# Shaping a minibinder against a Bet v I/Major latex protein domain

The surface this binder covers lies mostly along one helix of its target, a Bet v I/Major latex protein domain-containing protein from a flowering plant. Charged side chains mix with small ones along that helix, and neighbouring loops add histidine, glutamate and several hydrophobic residues. The 89-residue binder meets this surface mainly with its third and fourth helices.

Target sequence: MVAGSLSDELVSPVSVGRLWKACVKDAHNLIPKIMPHMISSVEVCEGNGGVGTVKKINFTKEIKGYTYVKDKTVALDDEKFFLKYSLIEGGLIGKKFKSVSIEFKFEEGANGGSVSKMKTEYETIGDAPLSEVEGKEMKENLLSMFKAVEGYLLQNHDAYA

Starting binder: MFEDYFSKEELKEIEEKLKEILGFEPTEEDKKKMIEILKKSKDIAEAASGLVELLKKIFEENGIELPPLGYYLQVAIDIALKFHRRNKN

A model of the two together, with the target as the first chain:
Amino acid sequence: MVAGSLSDELVSPVSVGRLWKACVKDAHNLIPKIMPHMISSVEVCEGNGGVGTVKKINFTKEIKGYTYVKDKTVALDDEKFFLKYSLIEGGLIGKKFKSVSIEFKFEEGANGGSVSKMKTEYETIGDAPLSEVEGKEMKENLLSMFKAVEGYLLQNHDAYA
Amino acid sequence: MFEDYFSKEELKEIEEKLKEILGFEPTEEDKKKMIEILKKSKDIAEAASGLVELLKKIFEENGIELPPLGYYLQVAIDIALKFHRRNKN
Repeated sequence: MVAGSLSDELVSPVSVGRLWKACVKDAHNLIPKIMPHMISSVEVCEGNGGVGTVKKINFTKEIKGYTYVKDKTVALDDEKFFLKYSLIEGGLIGKKFKSVSIEFKFEEGANGGSVSKMKTEYETIGDAPLSEVEGKEMKENLLSMFKAVEGYLLQNHDAYA
Repeated sequence: MFEDYFSKEELKEIEEKLKEILGFEPTEEDKKKMIEILKKSKDIAEAASGLVELLKKIFEENGIELPPLGYYLQVAIDIALKFHRRNKN
């Protein structure tokens, strides 16, 4: 079992408040609409958005090897714009990974924009470390979601204002 | 053609990303198809979906096993965002 982390940081002209609402508070409604090629639906299985909330993300047939993943909100701070959630079922949990958690932190940037910090923490099932290719894939999946939300917000100026 | 819809900086970034995911530079015909897809799309999600389908065909035509979707979806979304921001409301 190998533990590791991946991180990324993205600058955006979109405000922290709009990103927080779109990426965190309303993501279960927004993401299937703006990423229909990858995500077919998001179901709230338990809770209503706070810590302990469980969501099931259903993927399209374009995703090979699994059809869903469930995540559980571990930490949420609306004042500091911090989210941590763990993948608890589906995806590569129980196959490649023993555990995966993701952190989002949104901070104010220049000229009313933002800086979004993303961190993935993982433990593998086997003794092989995560390859460079696998790490890039995980980052690109998360980046795709962020870029889709950013694009929507830039194209729809009143959304989540 | 392709350069008519993007800044020089954007064009360089797009071409580098496409070369990275494909392993070669896209043909002028493929670039023309990308623009046709982008012009016909109503929003970024539709544009990105169309670009994904085109990229899949390019992989197949060149005998390349499809990489994981997120690897080339990110590029499709980025191109779609840049196009719509500059060329549509």

All structures and effects here are computed, not measured, with each effect inferred by comparing predicted interfaces. Each trial alters the parent sequence, meaning the best design up to that point.

## The target helix and its neighbouring loops

Trial 1. Binder Ile77, in helix 4, rests against target Ser144, Lys147 and Ala148. What does Ile77→Met do?

Prediction: The variant is less likely to bind, by the model, and the parent sequence stays. No reliable pose emerges, so the new contacts are unknown. Compact, branched isoleucine may fit this patch better than a longer, more flexible chain.

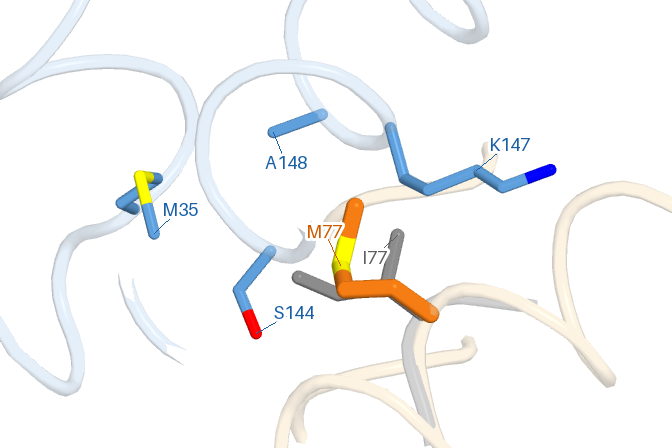
Ile77→Met, with the old side chain in gray, the new one in orange, and target Met35, Ser144, Lys147 and Ala148 in blue. Each close-up shows one of several predicted models, with close polar atoms joined by dashes; only those that persist from model to model count as bonds in the text.

Trial 2. Binder Ile44 lies against target Gly151 and Gln155. Binder Glu53 hydrogen-bonds to target His37, close to the like-charged Glu62, and binder Leu69 touches target His37, Met38 and Ile63. How do Ile44→Lys, Glu53→Tyr and Leu69→Met fare together?

Prediction: They are predicted to impair binding, and none is kept. The model cannot place this variant with confidence. A charge at a packing position and altered shapes around target His37 are both possible causes.

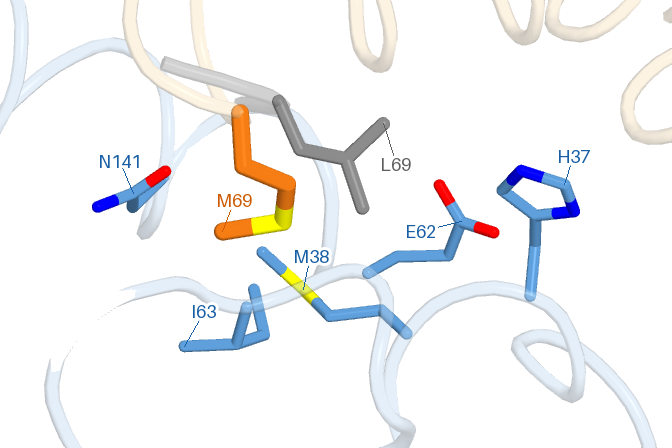
Leu69→Met, overlaid on the parent's pose, with target His37, Met38, Glu62, Ile63 and Asn141.

Trial 3. Binder Gln74 touches target Leu143 and Ser144, while binder Ile77 and Ile44 cover the same helix from Ser144 to Gln155. What follows from Ile44→Arg, Gln74→Ser and Ile77→Gln?

Prediction: Predicted affinity is lower, so the parent sequence stands. The pose is uncertain. Turning two isoleucines polar plausibly sacrifices hydrophobic packing, though no single replacement can be blamed.

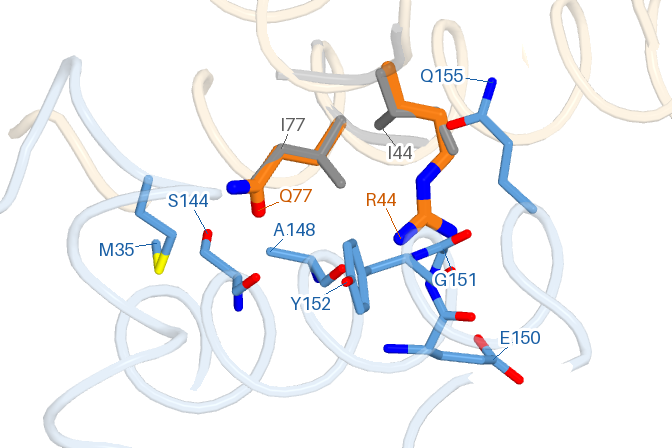
Ile44→Arg and Ile77→Gln, overlaid on the parent's pose, near target Ser144, Ala148, Gly151 and Gln155.

Trial 4. Binder Leu81, in helix 4, sits over target Gly151. What is the effect of Leu81→Phe?

Prediction: This is a predicted loss, and leucine stays. The model offers no dependable contacts. Glycine leaves the target's backbone open to close approach, and a rigid ring may hold the two helices too far apart.

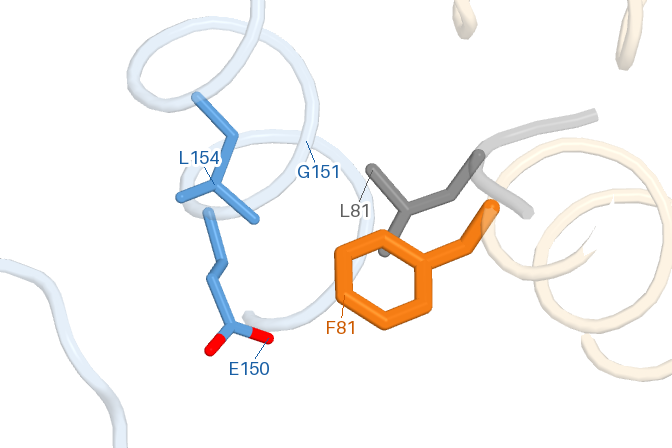
Leu81→Phe beside target Glu150, Gly151 and Leu154.

Trial 5. Binder Leu73 spans loop and helix, touching target Met38 and Ser144. How does Leu73→His compare?

Prediction: Predicted binding is weaker, and the replacement is dropped. No convincing pose is found, but a polar ring is probably a poorer partner than leucine for the target's hydrophobic methionine.

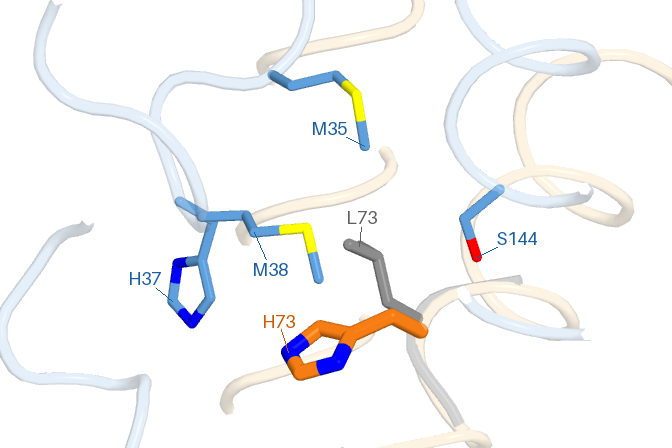
Leu73→His, overlaid on the parent's pose, with target Met35, His37, Met38 and Ser144.

## Both ends of binder helix 4 and their surroundings

Trial 6. Binder Glu53 bonds to target His37 near Glu62. Binder Gly70 only grazes target Met38, Glu140, Asn141 and Ser144, and binder Arg85 has no lasting partner. What comes of Glu53→Asp, Gly70→Ser and Arg85→Leu?

Prediction: The set is predicted to improve binding, and all three enter the parent sequence. Asp53 keeps the hydrogen bond to target His37. Ser70 lies against target Glu140 and Asn141 and hydrogen-bonds to the latter, while Leu85 meets target Leu154. The added contacts may help, as may less repulsion between the shorter acid and target Glu62, but their shares cannot be separated.

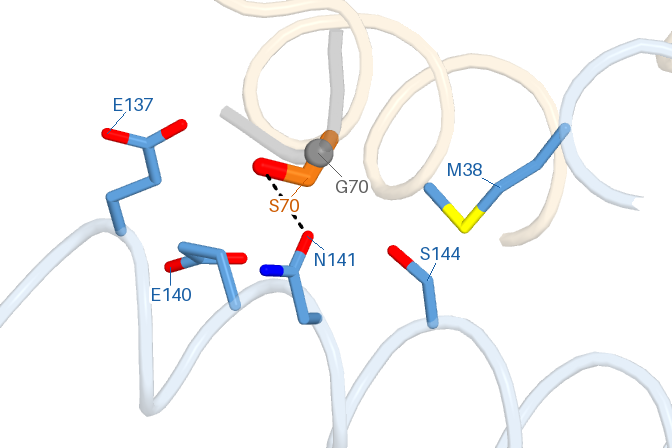
Gly70→Ser among target Met38, Glu137, Glu140, Asn141 and Ser144.

Trial 7. Binder Ile44 touches target Gly151 and Gln155, binder Leu69 now contacts target His37, Met38, Glu62 and Ile63, and binder Leu85 meets target Leu154. What happens with Ile44→Leu, Leu69→Phe and Leu85→Tyr?

Prediction: By the model, this variant is less likely to bind, and it is set aside. Leu44 shifts its packing to target Ala148 and Gly151, Phe69 misses target Ile63, and Tyr85 finds no stable contact. Binder Asp53 also loses its bond to target His37, and binder Ile77 leaves target Ala148. Together, the new shapes may disturb how the binder sits.

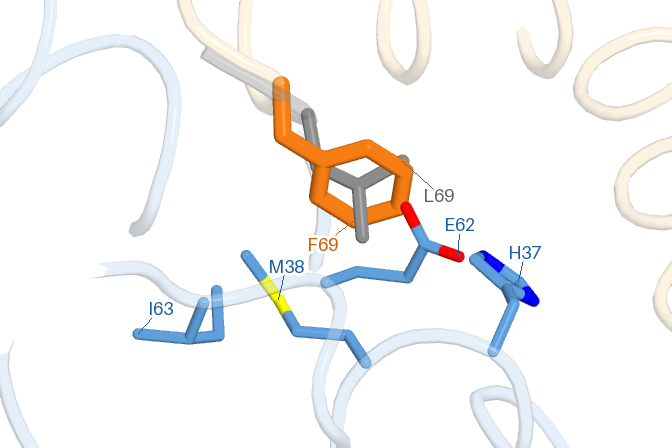
Leu69→Phe against target His37, Met38, Glu62 and Ile63.

Trial 8. Binder Glu20, in helix 1, forms a salt bridge with target Lys136. Binder Asp43 brushes target Gln155, and binder Ile77 covers target Ser144, Lys147 and Ala148. How do Glu20→Phe, Asp43→His and Ile77→Met fare?

Prediction: The predicted loss is large, and nothing is carried forward. The binder has no trustworthy placement. Met77 is already unfavorable alone in trial 1, and removing the salt bridge may add to the cost.

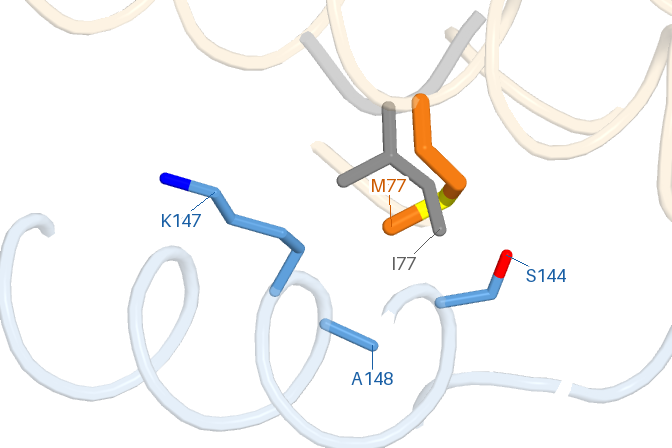
Ile77→Met beside target Ser144, Lys147 and Ala148.

Trial 9. At the start of binder helix 4, Leu69 contacts the target's loops and Ser70 bonds to target Asn141. Binder Tyr71 lies along target Lys136, Glu137 and Glu140 and hydrogen-bonds to the backbone of Val133. What do Leu69→Ile, Ser70→Leu and Tyr71→Gln do?

Prediction: Predicted binding is far weaker, leaving the parent sequence in place. The model settles on no clear pose. Leucine cannot supply serine's side-chain hydrogen bond and may crowd its site, although either neighbouring replacement could contribute.

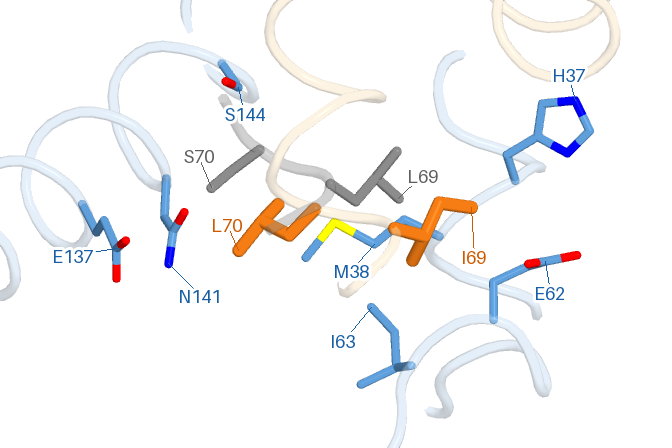
Ser70→Leu and Leu69→Ile near target His37, Met38, Glu62, Ile63 and Asn141.

Trial 10. From a binder loop, Asp43 makes only glancing contact with target Gln155. Does Asp43→Asn matter?

Prediction: The replacement lowers predicted affinity, so aspartate stays. Asn43 touches target Gln155 just as lightly, and the contacts do not explain the difference.

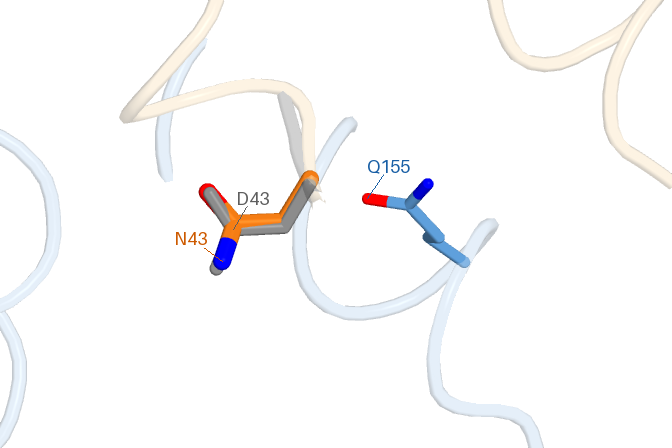
Asp43→Asn next to target Gln155.

Trial 11. The ring of binder Tyr71 covers target Lys136, Glu137 and Glu140, with a hydrogen bond reaching the backbone of Val133. What is the result of Tyr71→Asn?

Prediction: Predicted binding is essentially unchanged, and the parent sequence keeps tyrosine. Asn71 gives up those contacts for a hydrogen bond to target Glu140, while binder Leu69 loses touch with target Glu62. The new bond may offset what is lost.

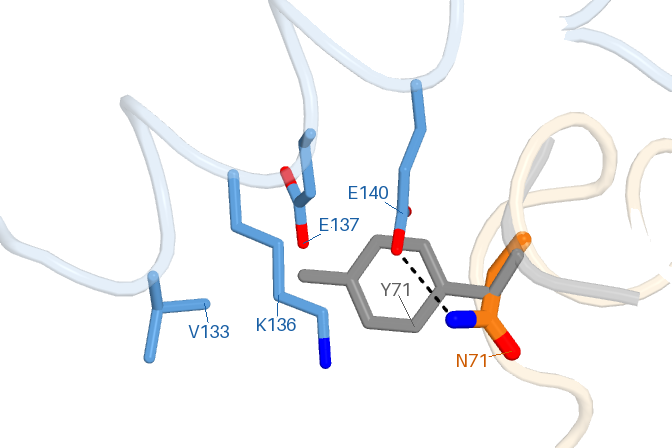
Tyr71→Asn with target Val133, Lys136, Glu137 and Glu140.

## Where helix faces helix

Trial 12. In the current parent sequence, binder Leu81 merely skims target Lys147, Glu150, Gly151 and Leu154. How does Leu81→Thr fare?

Prediction: The variant is more likely to bind, by the model, and becomes the parent sequence. Thr81 only brushes target Gly151, so no added contact accounts for the result. Taken with phenylalanine in trial 4, it suggests that less bulk here lets the helices settle together.

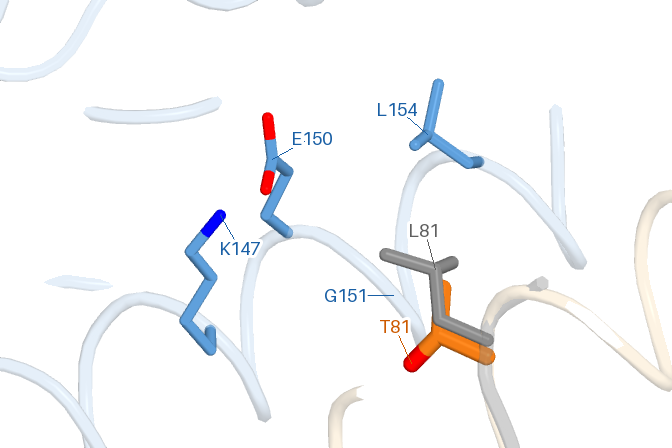
Leu81→Thr facing target Lys147, Glu150, Gly151 and Leu154.

Trial 13. Binder Gln74 now hydrogen-bonds to target Glu140 and leans on Leu143. What does Gln74→Asn, shorter by one methylene, do?

Prediction: Predicted affinity is higher, and Asn74 joins the parent sequence. It hydrogen-bonds to both side chain and backbone of target Glu140 and Ser144, and rests against Ser144. The shorter reach appears to place the amide between two residues one helical turn apart.

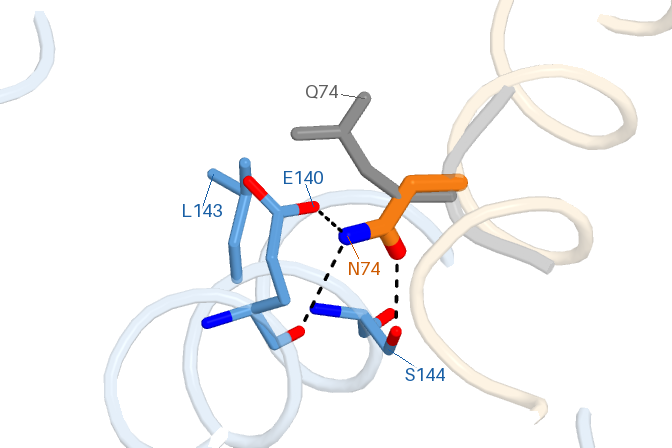
Gln74→Asn beside target Glu140, Leu143 and Ser144.

Trial 14. Binder Leu85 rests on target Leu154. What does Leu85→Tyr do on its own?

Prediction: It is predicted to impair binding, so leucine remains. Tyr85 still touches target Leu154, leaving the cause unclear. A smaller aliphatic side chain may fit there better than a ring with a polar tip.

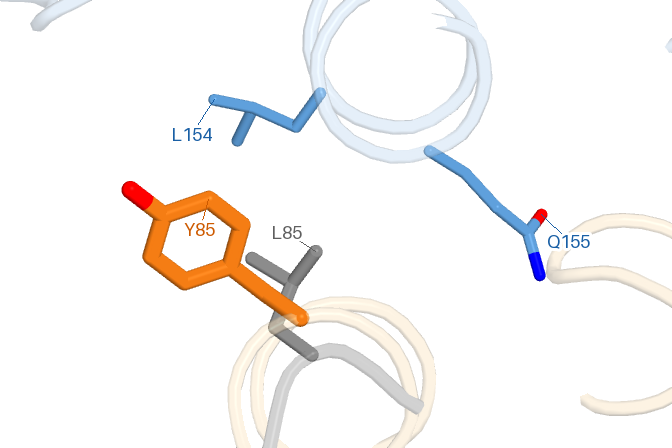
Leu85→Tyr near target Leu154 and Gln155.

Trial 15. Binder Ser70 contacts target Glu140 and Asn141, while binder Leu73 and Leu85 meet target Met38 and Leu154, respectively. What follows from Ser70→Arg, Leu73→Met and Leu85→Lys?

Prediction: Predicted affinity is much lower, and the set is dropped. No credible pose is available. Despite the target's nearby glutamates, arginine may be too large for position 70, echoing leucine in trial 9. Neither trial isolates that position, however, and changing both leucines could matter as much.

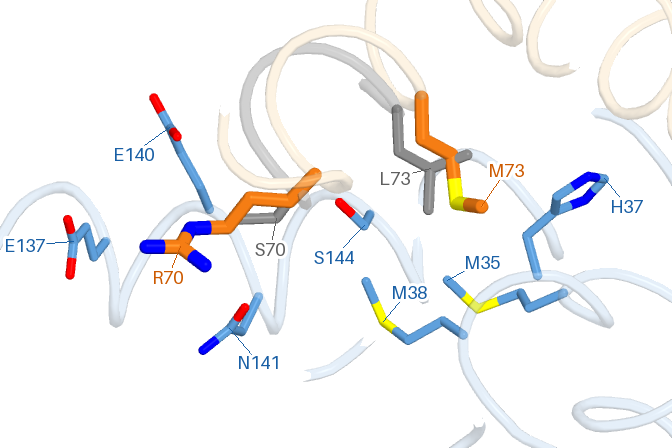
Ser70→Arg and Leu73→Met near target Met38, Glu137, Glu140, Asn141 and Ser144.

Trial 16. Binder Asn74 hydrogen-bonds to target Glu140 and Ser144, close to the hydrophobic Leu143. How does Asn74→Phe compare?

Prediction: A large predicted loss results, and asparagine stays. Phe74 lies against target Leu143 and Lys147 without any of the hydrogen bonds. Binder Ile77 gains contact with target Ser144, while binder Tyr71 loses target Glu137. The new packing apparently cannot replace the polar network.

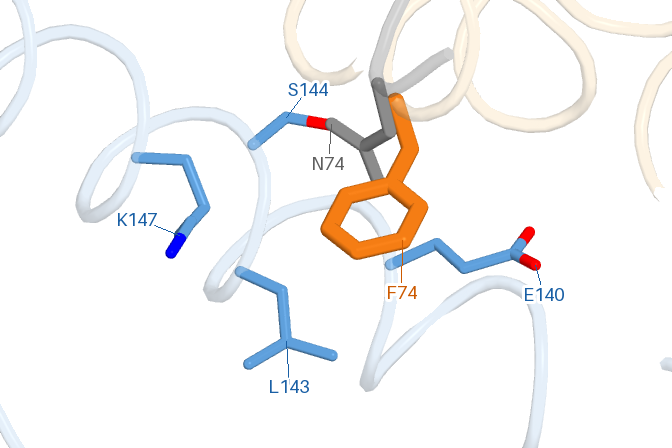
Asn74→Phe with target Glu140, Leu143, Ser144 and Lys147.

## The whole interface

The best design comes from trial 13 and carries Glu53→Asp, Gly70→Ser, Gln74→Asn, Leu81→Thr and Arg85→Leu. Its predicted binding is far stronger than that of the starting binder, and its interface is modelled with confidence.

Final binder: MFEDYFSKEELKEIEEKLKEILGFEPTEEDKKKMIEILKKSKDIAEAASGLVDLLKKIFEENGIELPPLSYYLNVAIDIATKFHLRNKN

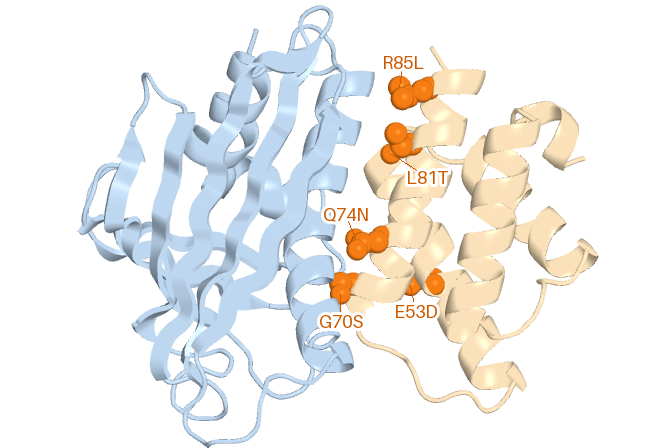
The final complex, with the target in pale blue, the binder in pale orange and the side chains that differ from the start as orange spheres.

The predictions favor short polar side chains opposite target Glu140, Asn141 and Ser144. Binder Asn74 has the clearest support, while Ser70 is supported only as part of a set. Around them, the favored binder offers aliphatic packing: Leu69 and Leu73 against the target's loops, Ile77 on target Lys147 and Ala148, Ile44 on target Gly151, and Leu85 on target Leu154. At binder position 81, compact threonine is preferred.

The modelled interface also keeps salt bridges from binder Glu20 and Lys56 to target Lys136 and Glu62, respectively, and hydrogen bonds from binder Ser49 and Asp53 to target His37, though none is tested alone. Binder position 71 accepts tyrosine or asparagine, and position 43 prefers aspartate to asparagine.

The predictions argue against aromatic rings at binder positions 74, 81 and 85, histidine at 73 and methionine at 77. Bulk at 70 and positive charge at 44 also look unfavorable, on the weaker evidence of combined replacements.